The target is a bacterial cupin domain-containing protein.

Target sequence: MALDAHAAPSEHFTGVAHVERQFRNGDPARASGASVTFEPGARTVWHLHPLGQTLIVTSGTGWVQQWGESKQTIEAGDVVTIPPGVKHWHGATATTAMTHVAIQEELDGHTVEWMDAVSAEPCDAN

Starting nanobody, numbered sequentially along the chain: QVQLVESGGGLVQAGGSLRLSCAASGRTSSIKTMGWYRQAPGKQRELVAAITSGDAIIYGDFVKGRFTISRGNAKNTVYLQMNSLSVEDTAVYYCAAALKLPSDGYFPEEDEMDYWGQGTQVTVSS

All structures and binding outcomes here come from computation rather than experiment.

## Variant 1

Q: What does I58Y+G105E, spanning the binder's CDR2 and CDR3 loops, do to the starting design?

A: It underperforms badly in silico. Originally, Ile58 rests against target Ala17 and Val19, and the Gly105 backbone hydrogen-bonds to target His12. The variant cannot be placed reliably. Either larger side chain might crowd the interface.

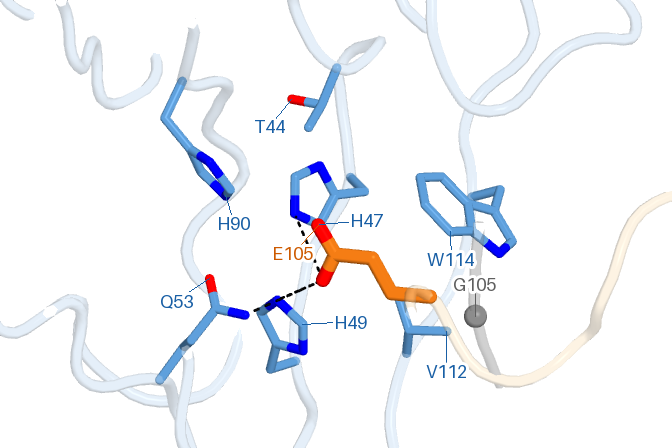
G105E near target Thr44, Val112 and Trp114, with the old residue gray, the new one orange and target residues blue. Throughout, dashed lines are the polar contacts of just the one model drawn; the text follows the consensus of the predictions, so the two can differ.

## Variant 2

Q: How does Y59A+Y106W, replacing a tyrosine in each loop, fare?

A: This pair heavily underperforms the incumbent, still the starting design. Tyr59 lies against target Val16 and His18 and pairs its backbone with that strand, while Tyr106 nestles among target Phe13, Val36, Thr44 and Trp114. No convincing pose emerges. Alanine may sacrifice packing, or tryptophan may be too bulky.

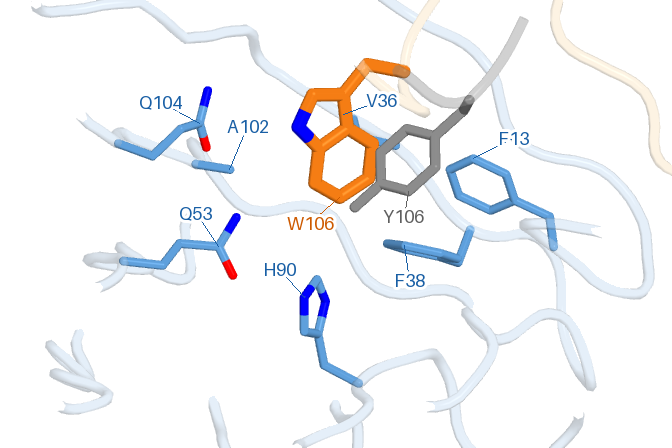
Y106W among target Phe13, Val36 and Phe38.

## Variant 3

Q: What happens with L101P in CDR3?

A: It underperforms by a wide margin. Leu101 covers target loop residues Ser10, Glu11 and His12, whereas the variant's placement is uncertain. Proline has less reach and restricts the backbone, so it may both shed contact and distort CDR3.

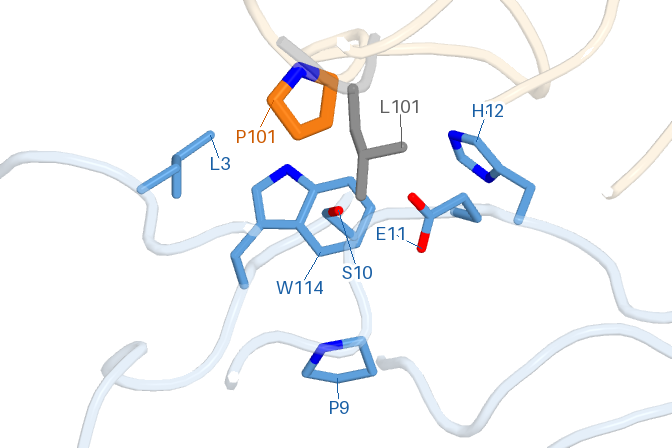
L101P beside target Ser10, Glu11 and His12.

## Variant 4

Q: What comes of adding a hydroxyl to CDR2 through A56S?

A: In silico, the variant greatly underperforms. The Ala56 methyl group touches target Phe13, and with serine the complex is no longer modelled confidently. Burying a polar hydroxyl against that nonpolar ring is probably costly.

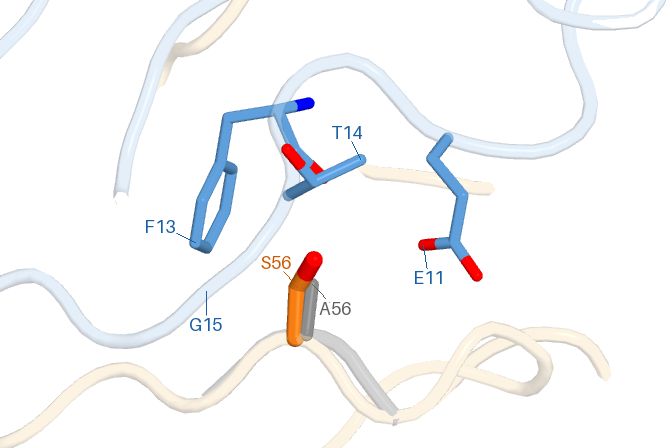
A56S, overlaid on the incumbent's pose, near target Phe13 and Gly15.

## Variant 5

Q: What about Y59F+S103F, with phenylalanine in both CDR2 and CDR3?

A: The combination underperforms severely and has no dependable pose. Tyr59, beside target Val16 and His18, loses its hydroxyl, while Ser103, which only grazes target Val112 and Trp114, gains a large ring. These contacts do not reveal which mutation is responsible.

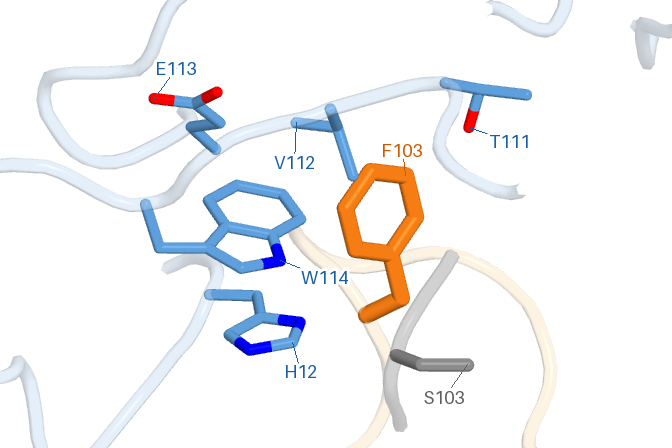
S103F, superimposed on the incumbent's pose, near target Val112 and Trp114.

## Variant 6

Q: How does Y106I in CDR3 compare?

A: It underperforms the incumbent. Tyr106 offers a flat ring to the largely hydrophobic patch around target Phe13, Val36 and Trp114. Isoleucine's contacts are uncertain, but its shorter, branched shape may fill that space less well.

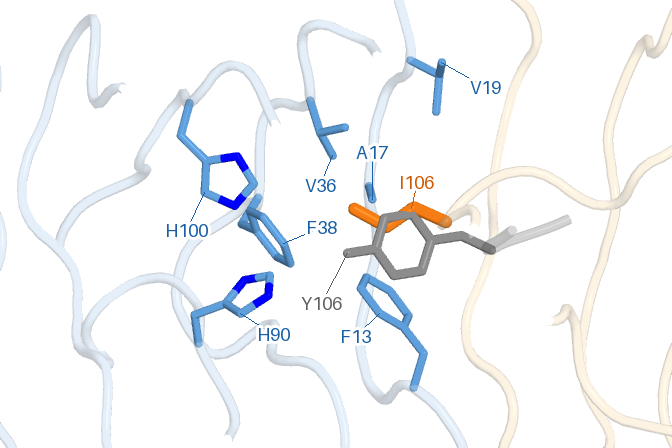
Y106I near target Phe13, Val19, Val36 and Phe38.

## Variant 7

Q: What follows when D55T removes a negative charge from CDR2?

A: The design underperforms in silico. Asp55 merely brushes target Glu11 and Gly15, and the threonine variant has no trustworthy placement, so the contacts leave this result unexplained.

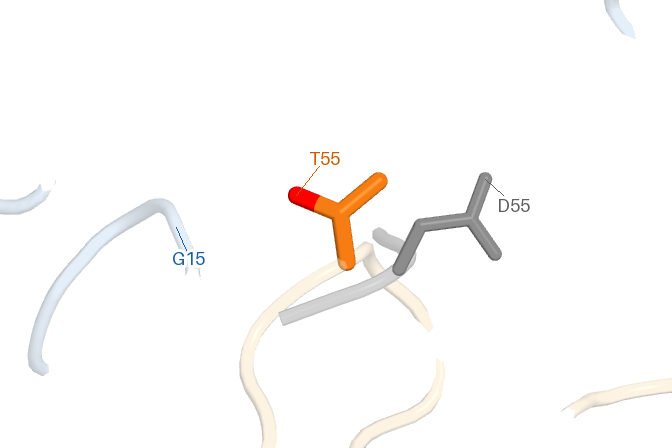
D55T beside target Gly15.

## Variant 8

Q: Where does T52R+L101M, in CDR2 and CDR3, stand?

A: It underperforms sharply, with its binding mode unresolved. In the incumbent, Thr52 hydrogen-bonds to target Glu11, and Leu101 leans on the same target loop. Arginine could complement glutamate's charge but may be too long here, although methionine could also be at fault.

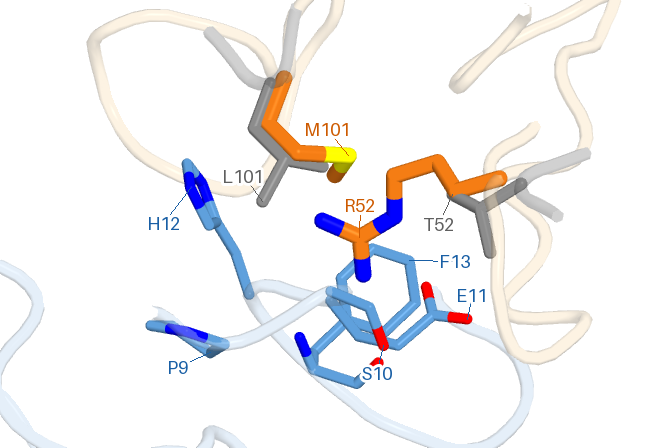
T52R+L101M, laid onto the incumbent's pose, near target Ser10, Glu11 and His12.

## Variant 9

Q: What is the effect of S103R+Y106F, both in CDR3?

A: This variant outperforms the starting design in silico and becomes the incumbent. Arg103, like serine before it, only skims target Val112 and Trp114. Phe106 keeps tyrosine's contacts with target Phe13, Val36, Thr44 and Trp114 and adds Phe38, while binder Asp104 stops packing against target Thr111. A ring without a hydroxyl plausibly suits this mostly nonpolar patch, but neither mutation can be credited alone. Both are carried forward.

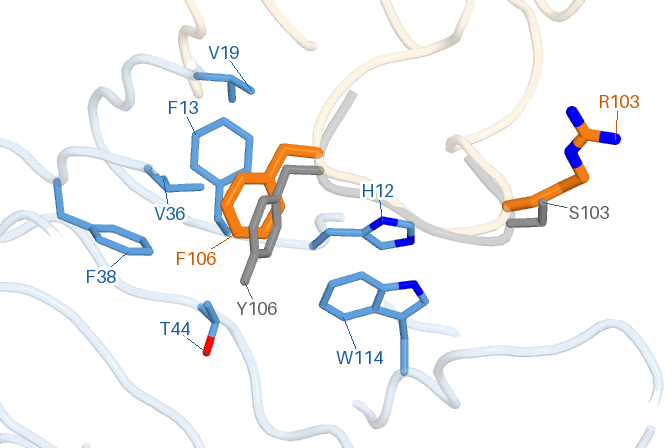
S103R+Y106F with target Phe13, Val36, Phe38 and Trp114.

## Variant 10

Q: How does the new incumbent respond to I57T in CDR2?

A: The result underperforms it markedly. Ile57 makes backbone hydrogen bonds with target Gly15 and Ala17 and sits against Val16. Threonine has the same backbone groups, yet no reliable pose is found. Its smaller, more polar side chain may give the strand pairing too little support.

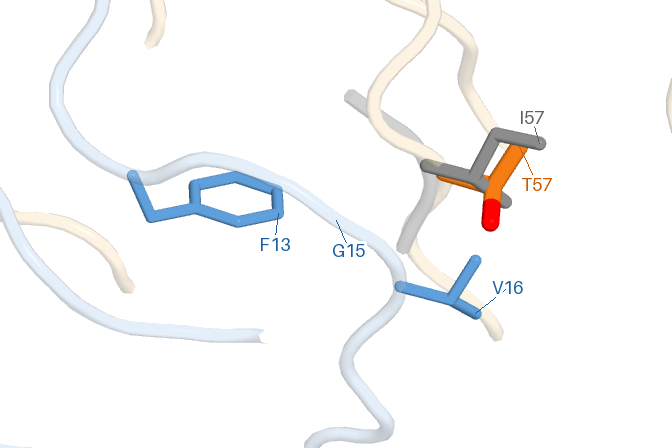
I57T, overlaid on the incumbent's pose, beside target Gly15 and Val16.

## Variant 11

Q: What do two lysines in CDR2, T52K+G54K, bring?

A: The pair underperforms by a large margin. Thr52 and the Gly54 backbone both hydrogen-bond to target Glu11, while the lysines' contacts cannot be established. Close fit may matter more here than opposite charge.

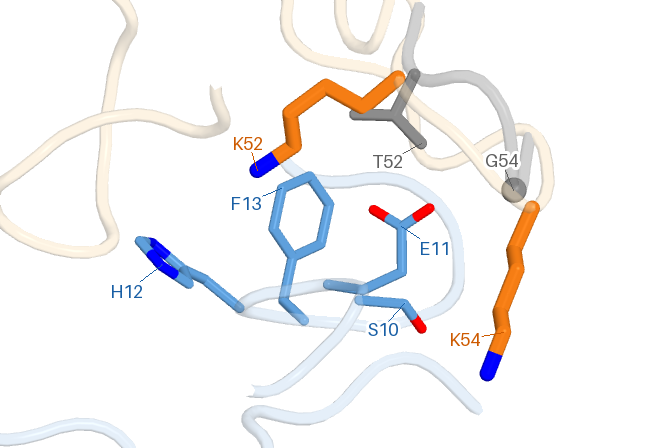
T52K+G54K, superimposed on the incumbent's pose, near target Glu11 and Phe13.

## Variant 12

Q: What happens when A56L enlarges a CDR2 side chain?

A: It outperforms the incumbent in silico and is kept alongside S103R+Y106F. Where alanine reaches only target Phe13, leucine also meets Ala17 and Val19. Together with serine's result, this suggests that the site rewards nonpolar bulk.

The pose also shifts. Binder Ser53 replaces Thr52 as a hydrogen-bond partner of target Glu11, and binder Lys32 bonds to the backbone of target Ser10. Binder Asp55 now lies against target Val16, while binder Ile57 loses that contact and its backbone bond to target Gly15. The gain may partly reflect this rearrangement.

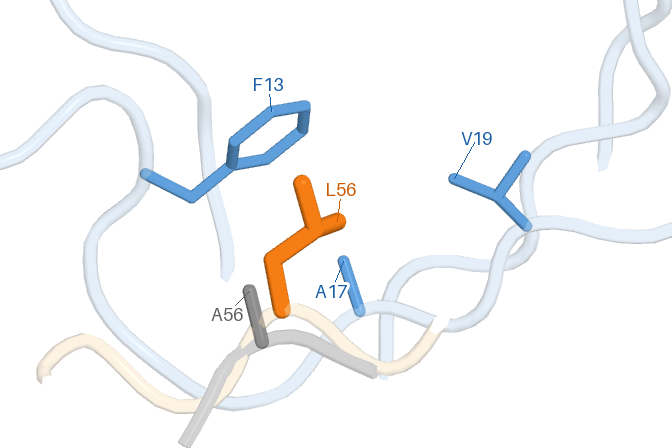
A56L with target Phe13, Ala17 and Val19, the previous binder laid onto the new pose.

## Variant 13

Q: How does I58T in CDR2 fare on this background?

A: It strongly underperforms. Ile58 rests on target Val19 in the incumbent, but the variant cannot be positioned with confidence. Threonine probably offers too little nonpolar surface. The earlier tyrosine, though not tested alone, is also consistent with a preference for isoleucine's shape.

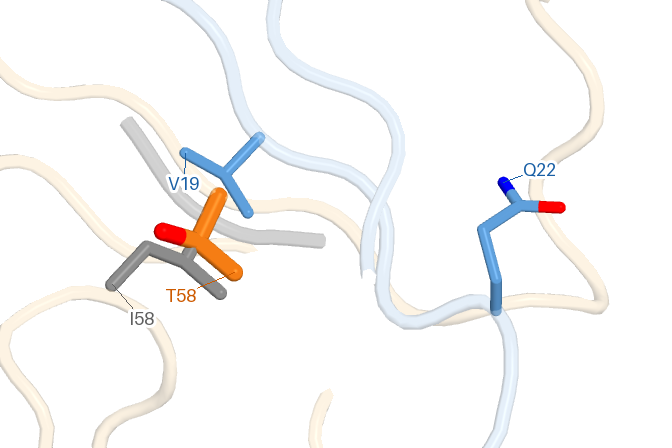
I58T near target Val19 and Gln22.

## Variant 14

Q: What results from the adjacent CDR2 mutations S53H+G54K?

A: Together they underperform badly in silico. Ser53 and the Gly54 backbone each hydrogen-bond to target Glu11. After mutation, His53 just grazes target Ser10, and Lys54 only leans on target Glu11. Binder Lys32, Leu56 and Ile57 also lose contacts with target Ser10, Val19 and His18, respectively. The added bulk seems to pry CDR2 from its seat.

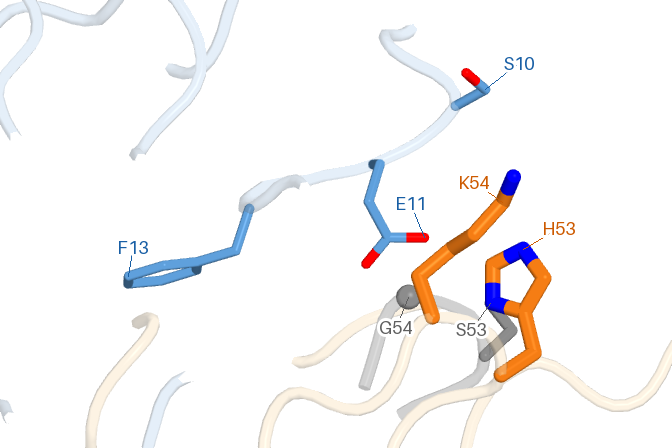
S53H+G54K beside target Ser10, Glu11 and Phe13.

## Variant 15

Q: What does S53R do by itself in CDR2?

A: It underperforms the incumbent. Serine's hydrogen bond to target Glu11 gives way to a glancing contact with no salt bridge, and binder Lys32 loses its bond to target Ser10. A short hydrogen-bond donor appears to fit better than a long, charged one.

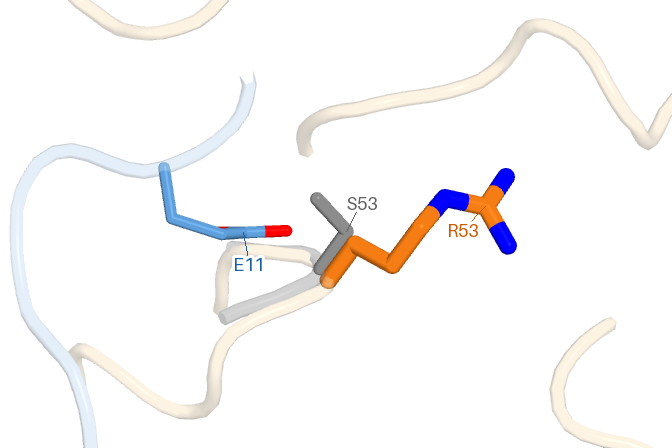
S53R beside target Glu11.

## What the target wants

The best design carries A56L+S103R+Y106F and far outperforms the start in silico: QVQLVESGGGLVQAGGSLRLSCAASGRTSSIKTMGWYRQAPGKQRELVAAITSGDLIIYGDFVKGRFTISRGNAKNTVYLQMNSLSVEDTAVYYCAAALKLPRDGFFPEEDEMDYWGQGTQVTVSS

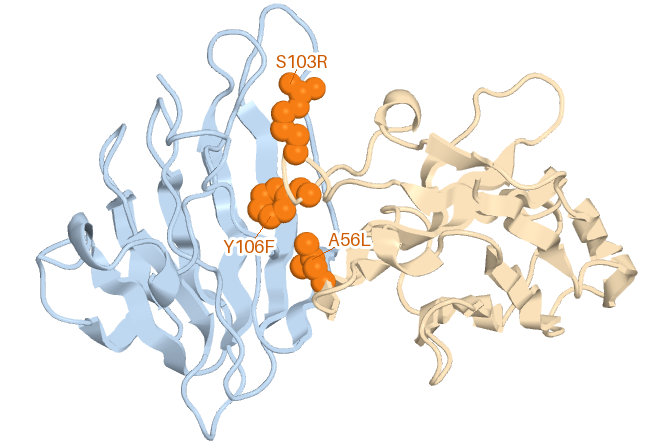
The final complex, with the target pale blue, the binder pale orange and the A56L+S103R+Y106F side chains as orange spheres.

The final interface is predicted with moderate confidence, so its details are tentative. CDR2 runs along a target strand, with the backbones of binder Asp55, Ile57 and Tyr59 pairing with target Ala17 and Val19. Here the predictions favor aliphatic side chains: Leu56 against target Phe13, Ala17 and Val19, Ile57 against target His18, and Ile58 against target Val19. At target Glu11, they favor the binder's compact, hydrogen-bonding Ser53 and Gly54, with its Leu101 covering the same loop.

CDR3 sits differently in the final model than in earlier ones. Phe106 still meets target Val36, but its other neighbors now include target Val19, Gly33 and Ala34, and binder Phe107 lies along target Gln22 to Arg24. Binder Asp104 hydrogen-bonds to target Thr111, binder Glu109 forms a salt bridge with target Arg24, and binder Arg103 bonds to target Trp114 through its backbone.

Overall, the predictions favor a binder with hydrophobic residues at 56 to 58, small ones at 53 and 54, and a single aromatic ring at 106. They argue against small polar substitutions at 56 to 58, proline at 101, and long, positively charged side chains at 52 to 54, even with a target glutamate close by.